User: My target is a bacterial DUF1413 domain-containing protein: MPVIKISLTEEEYQELESLANSEKMSIQDFIRYKMLSKKNPSIFTPEEAVDRALKKFKRGDEPFTLPDIYGDDWIRLNPRMTGVFGKRFFNHIKTIEKIEYVGMSSDNRRATYKIV

My starting design is an antibody Fv: VH: QVQLVQSGAEVKKPGASVKVSCKASGYTFTDHYIHWVRQAPGQGLEWMGYIDPLNGRTSYHQNFKDRVTMTRDTSISTAYMELSRLRSDDTAVYYCARMERVERVPVGFGIWGQGTTVTVSS VL: DIVMSQSPSSLSASVGDRVTITCKSSQSLSYNGLAEDFLAWYQQKPGKSPKLLIYWASTRASGVPDRFSGSGSGTDFTLTISSLQPEDFATYYCQQIISGWTFGQGTKLEIK

The two are predicted to dock like this:
Amino acid sequence: MPVIKISLTEEEYQELESLANSEKMSIQDFIRYKMLSKKNPSIFTPEEAVDRALKKFKRGDEPFTLPDIYGDDWIRLNPRMTGVFGKRFFNHIKTIEKIEYVGMSSDNRRATYKIV
Amino acid sequence: QVQLVQSGAEVKKPGASVKVSCKASGYTFTDHYIHWVRQAPGQGLEWMGYIDPLNGRTSYHQNFKDRVTMTRDTSISTAYMELSRLRSDDTAVYYCARMERVERVPVGFGIWGQGTTVTVSS
Amino acid sequence: DIVMSQSPSSLSASVGDRVTITCKSSQSLSYNGLAEDFLAWYQQKPGKSPKLLIYWASTRASGVPDRFSGSGSGTDFTLTISSLQPEDFATYYCQQIISGWTFGQGTKLEIK
Repeated sequence: MPVIKISLTEEEYQELESLANSEKMSIQDFIRYKMLSKKNPSIFTPEEAVDRALKKFKRGDEPFTLPDIYGDDWIRLNPRMTGVFGKRFFNHIKTIEKIEYVGMSSDNRRATYKIV
Repeated sequence: QVQLVQSGAEVKKPGASVKVSCKASGYTFTDHYIHWVRQAPGQGLEWMGYIDPLNGRTSYHQNFKDRVTMTRDTSISTAYMELSRLRSDDTAVYYCARMERVERVPVGFGIWGQGTTVTVSS
Repeated sequence: DIVMSQSPSSLSASVGDRVTITCKSSQSLSYNGLAEDFLAWYQQKPGKSPKLLIYWASTRASGVPDRFSGSGSGTDFTLTISSLQPEDFATYYCQQIISGWTFGQGTKLEIK
């Protein structure tokens, strides 16, 4: 098994340790996760989600979720990032006056939105 | 100026139905959900359900799902709540309320009707 | 249903007192993917409709005196009246506004 040695400053080590601990990983596992994990596709931005929602839904439609907005593309989002992306979208709609948050889905798993 | 005005007190016998009205004024009726909340004498507030006046879609609390119907008439800016198969423990004040929003996010019920007393007795 | 539990059920206090009322939810009101704590506080005086006091756990509604404040997050929330006035005689309710819109059972505040 190949081994790589890297020299770090104390500050660099502490920063990596802090980041790894926030994900509940060892430093080695965190480095593998970040360096070898597939990056999220560029379509997962609040602006793109709004554009998709406005093209797909209209005023008076049933409340919809982020998975409804993205359809088959939703599985391309790293599952660990769905909460982060959800929060980014939630904060973004506060500024655009075109989409509003309605409440949680009936199973309490997803935020729902509607066109204004 | 924003106001919800409810229909007057009702006295009903067990097994009957009651239909309470809630007339909205001072805003665009179809822009805001109308919720219904009841309060039995000396008791707390109990959420019953809501209606989206734009499309007539409803969501009911499980305790009322089989007996409550919420409707609206957009031509007169009025929401309705009908409760059927009344029992003595349905005696309460029934409120309509408008969900308020800040930045398109709900904050709670900022506008309430004055309440409608429904008494169910034999 | 998300159960909302208030404490105490009733209390008596004098004008000028600092009063605290607590509200606990059976689930977190800080849902992952949302930015707010979806907890509201209401005041209801005898024979009148409830009045919204606090939303998103800590934000005062328009026209509410600054002696009313809300705090807490997640499952544990507190309404504080910093200097009780005679007009604060009322029953106070918390409400979760995530789903099911359930209220706490109420806290009756009596002024001595």

How does it sit on the target?

Expert: All structures and binding effects here are predicted by a model, not found by experiment. H: and L: mark the binder's heavy and light chains, numbered sequentially rather than by an antibody scheme; target residues have no prefix.

CDR-H3 lies against a target strand, where H:R104 forms a backbone hydrogen bond with Y101, along with salt bridges to E100 and nearby E97. H:V105, H:P106, L:L34 and L:F38 cover the aromatic patch of F90 and Y101. CDR-H1 and CDR-H2 meet the loop from R59 to E62, while CDR-L3 reaches M104 and N108.

User: Does H:V105F/L:W101Y make the association less stable?

Expert: Yes, it is predicted to be less stable, so the starting design remains the parent. There, H:V105 rests against F90 and K94, and L:W101 in CDR-L3 only grazes V102. The candidate cannot be placed reliably. Phenylalanine may crowd the target helix, but the replacements cannot be judged separately.

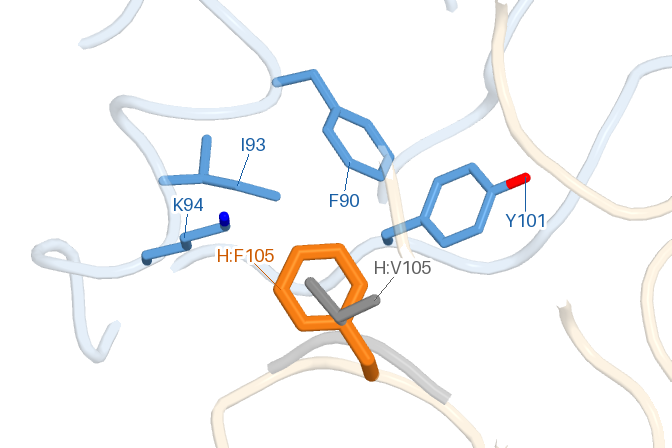
H:V105F near F90, I93, K94 and Y101, with the old side chain gray, the new one orange and target residues blue. Only one of the repeated predictions is pictured each time, with dashes for its possible hydrogen bonds; some don't hold up in repeat predictions, and the text doesn't count them.

User: What's the effect of H:R101V on binding?

Expert: Positive, by prediction, and this becomes the parent. The CDR-H3 arginine has a salt bridge to E100 and a hydrogen bond to the Y101 backbone; valine simply leans on E100. H:R104 gains contact with I99, while H:R57 loses its salt bridge to E62. A compact residue may help the loop settle enough to outweigh the lost polar bonds.

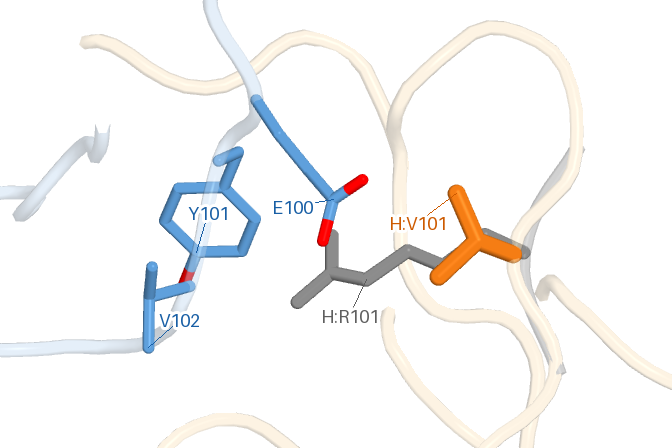
H:R101V beside E100, Y101 and V102.

User: Does L:D37E weaken or strengthen binding?

Expert: Neither; modelled binding is steady, and the parent stays. Neither acid keeps a lasting contact from this CDR-L1 position. L:N32 gains a hydrogen bond to the G83 backbone, without evident benefit.

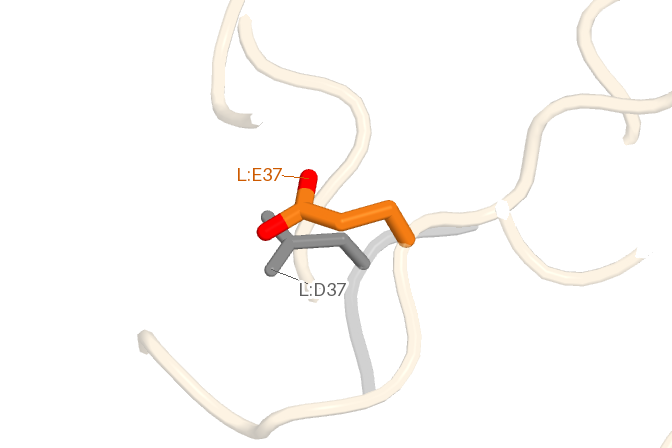
L:D37E, with no target residue close enough to draw.

User: Is binding preserved in H:R104E/L:E36Q?

Expert: No, predicted binding is greatly reduced, and the candidate is dropped. In the parent, H:R104 lies along I99, E100 and V116, pairs with the E100 charge and bonds to the Y101 backbone. L:E36 touches F90 and forms a salt bridge with K94. No dependable arrangement emerges for the candidate. Repulsion between the new glutamate and E100 is plausible, though losing the charge facing K94 could contribute.

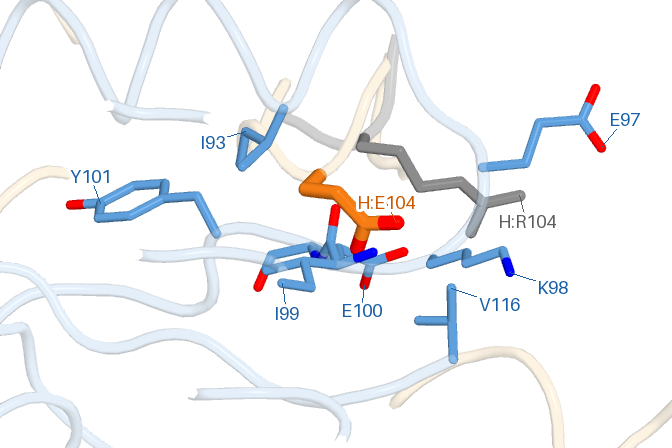
H:R104E laid onto the parent's pose, near E97, I99, E100, Y101 and V116.

User: Does H:N55L/L:G33S improve complementarity at the interface?

Expert: No, computed binding worsens, so the parent is kept. In CDR-H2, leucine still touches G60 but cannot make asparagine's hydrogen bond to its backbone. In CDR-L1, serine loses glycine's backbone bond with K87 and finds no stable partner. Either loss could matter, despite a new contact between H:P106 and V102.

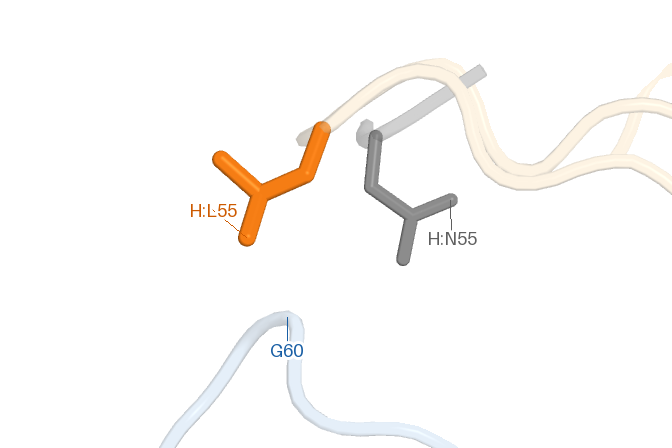
H:N55L next to G60.

User: Does H:R57Y make the association less stable?

Expert: Yes, the model makes it less stable, so arginine stays. Both side chains lie against E62, but tyrosine lacks the hydrogen bond to the G60 backbone. That bond from CDR-H2 seems worth more than the added contact between H:N55 and G60.

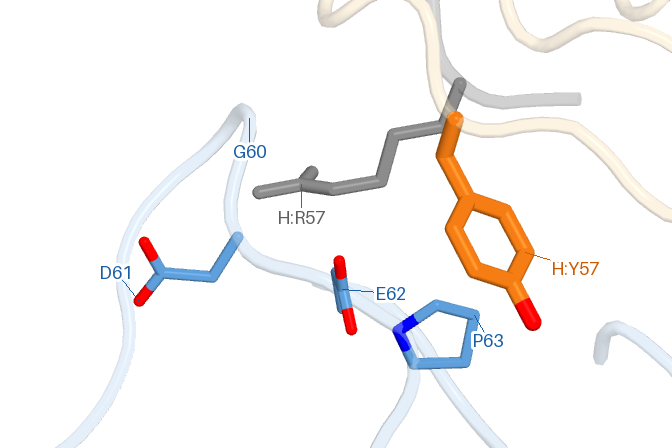
H:R57Y beside G60, D61, E62 and P63.

User: What does H:V101N do to binding?

Expert: Neutral is the prediction, and valine is retained. Asparagine keeps the contact with E100 and adds a hydrogen bond to it. H:R104 leaves V116 for I93, K94 and the I96 backbone, apparently an even trade overall.

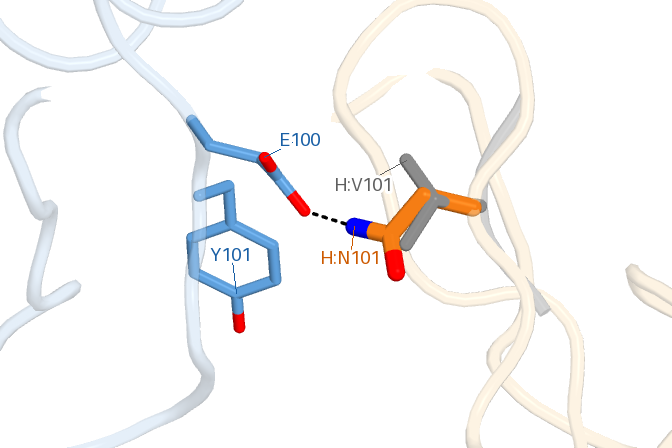
H:V101N beside E100 and Y101.

User: Does H:V101H weaken or strengthen binding?

Expert: It sharply weakens predicted binding and is discarded. Valine sits against E100, whereas the histidine candidate has no trustworthy placement. Size alone is an unlikely cause, since arginine fits in the starting design. A rigid ring near the backbone may be harder to accommodate.

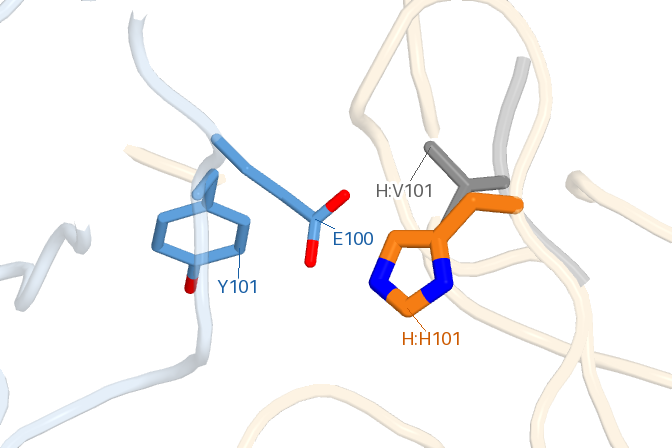
H:V101H beside E100 and Y101.

User: Is binding preserved in H:V101P/L:A35D?

Expert: No, it is expected to fall steeply, so the parent stands. Proline still meets E100, but aspartate gives up the contact L:A35 has with F90. H:Y33 also loses V102, while L:Q27 gains a hydrogen bond to N108. Proline may strain CDR-H3, or a charge may suit the aromatic patch poorly.

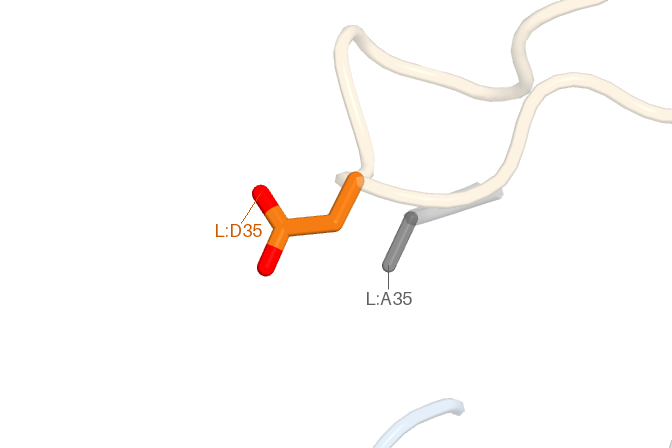
L:A35D with the old binder laid onto the new pose and no target residue close enough to draw.

User: Does L:F38Y improve complementarity?

Expert: No, modelled binding becomes far worse, and phenylalanine stays. Its ring nestles against F90 and Y101, while the tyrosine candidate cannot be positioned with confidence. The only addition is a hydroxyl, which suggests this spot lacks room or a partner for a polar group.

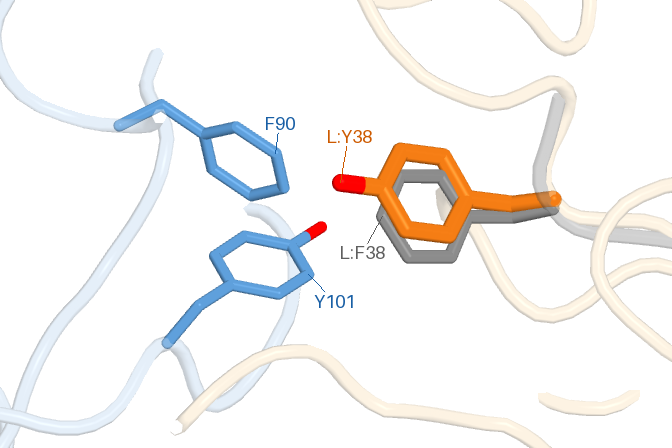
L:F38Y laid onto the parent's pose, beside F90 and Y101.

User: Does H:Y33D/L:I98W destabilize the association?

Expert: Yes, predicted stability drops, and neither replacement is kept. In CDR-H1, aspartate trades tyrosine's contact with V102 for a salt bridge to K114. In CDR-L3, tryptophan retains the backbone bond to M104 and adds contact with M104 and N108. H:R104 loses V116, though other contacts form. These mixed changes do not clearly explain the decline.

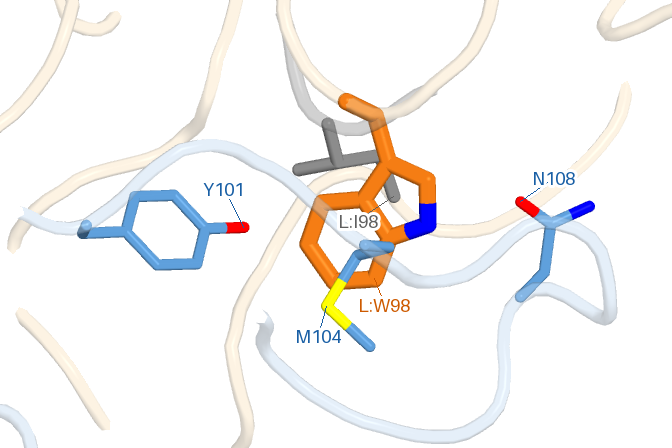
L:I98W near Y101, M104 and N108.

User: Briefly, what's the effect of L:Y31F/L:F38Y?

Expert: Strongly negative in the model, so the parent is unchanged. Without its hydroxyl, L:F31 keeps M104 but loses contact with R109 and the hydrogen bonds to the N108 and R109 backbones. L:Y38 keeps Y101 but loses F90. Since L:F38Y is so costly alone, the share of L:Y31F is unclear.

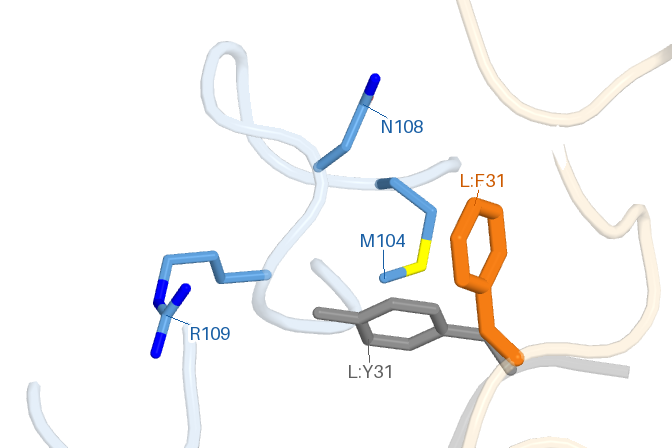
L:Y31F near M104, N108 and R109.

User: Does H:E103R/L:I98F weaken or strengthen binding?

Expert: It strengthens predicted binding, and both replacements enter the parent. H:E103 rests on K94, which arginine only brushes. L:I98 bonds to the M104 backbone, whereas phenylalanine presses against that residue. An aromatic ring against methionine is often favorable and may explain the gain, but neither replacement is tested alone.

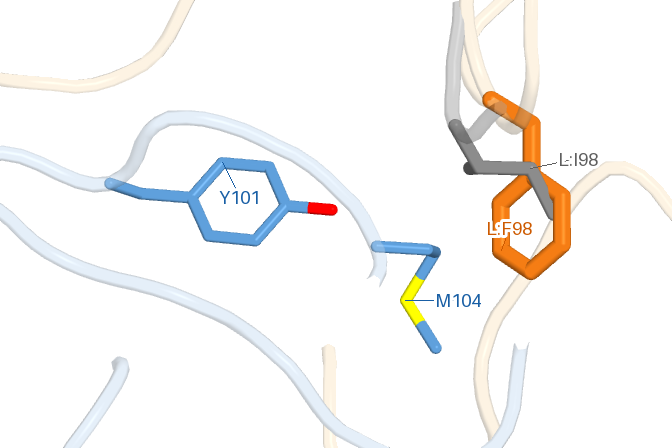
L:I98F beside Y101 and M104.

User: Is binding preserved in L:G33K?

Expert: No, computed binding is reduced, so glycine stays. Glycine skims K87, while lysine instead skims Q28. L:L34 loses F90 as L:A35 gains it, and H:T30 loses a hydrogen bond to R59. A positive charge near K87 may shift how the binder sits.

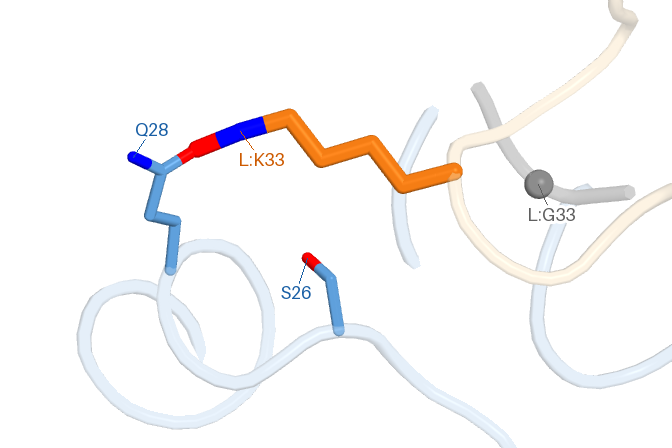
L:G33K with the old binder laid onto the new pose, near S26 and Q28.

User: Does L:G33D/L:E36Q improve complementarity?

Expert: No, predicted binding is about unchanged, and the parent is kept. Aspartate loses glycine's faint touch on K87. Glutamine turns the salt bridge with K94 into a hydrogen bond and meets F90. Neither original residue seems indispensable, which points toward H:R104E as the likelier problem in the earlier pairing with L:E36Q.

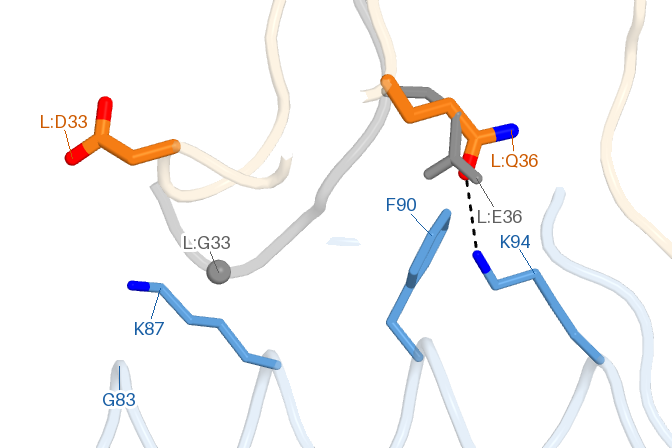
L:G33D/L:E36Q near G83, K87, F90 and K94.

User: Does H:L54V make the association less stable?

Expert: No, it is predicted to become more stable, and valine is carried forward. Like leucine, it sits against R59 and G60. H:N55 gains contact with G60 and H:Y33 with K114, while the hydrogen bond from H:T30 to R59 now uses the binder's backbone. The shorter side chain may let CDR-H1 and CDR-H2 sit closer.

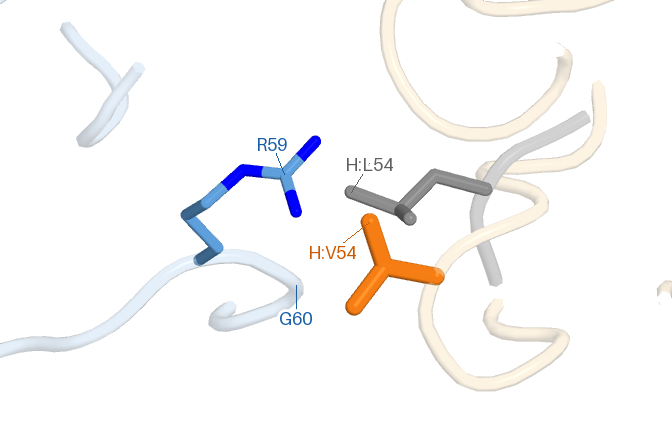
H:L54V beside R59 and G60.

User: Which design comes out best overall?

Expert: The one carrying H:L54V/H:R101V/H:E103R/L:I98F. Its predicted binding is far better than the starting design's, and its interface is modelled with confidence.

Its sequence is: VH: QVQLVQSGAEVKKPGASVKVSCKASGYTFTDHYIHWVRQAPGQGLEWMGYIDPVNGRTSYHQNFKDRVTMTRDTSISTAYMELSRLRSDDTAVYYCARMEVVRRVPVGFGIWGQGTTVTVSS VL: DIVMSQSPSSLSASVGDRVTITCKSSQSLSYNGLAEDFLAWYQQKPGKSPKLLIYWASTRASGVPDRFSGSGSGTDFTLTISSLQPEDFATYYCQQIFSGWTFGQGTKLEIK

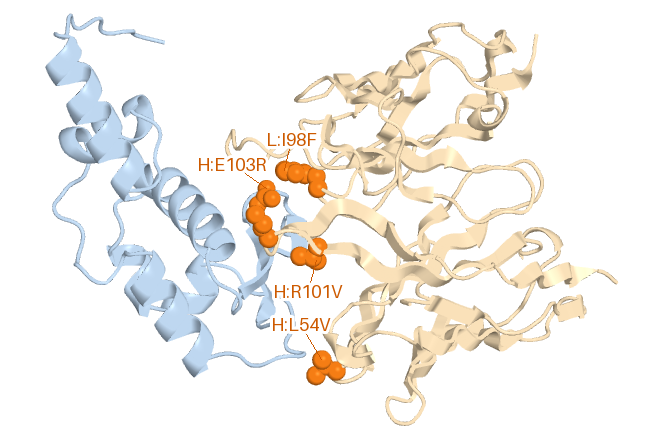
The whole final complex, with the target pale blue, the binder pale orange and side chains that differ from the start as orange spheres.

User: What does this target want from a binder?

Expert: The predictions favor nonpolar cover over F90 and Y101, from L:F38, L:L34, H:V105 and H:P106, next to an arginine at H:104 that pairs with E100 and bonds to the Y101 backbone. At the loop around R59 and G60, they favor a compact H:V54 and the hydrogen-bonding H:R57, accompanied by H:N55 and the acidic H:D31. Valine or asparagine suits H:101. Phenylalanine at L:98 against M104 is favored together with H:R103, and K94 appears to accept an acid or an amide at L:36.

They argue against a hydroxyl on L:F38, histidine at H:101, tyrosine at H:57 and lysine at L:33. Acids at H:104 or L:35 and proline at H:101 also look risky, although that evidence comes only from paired replacements.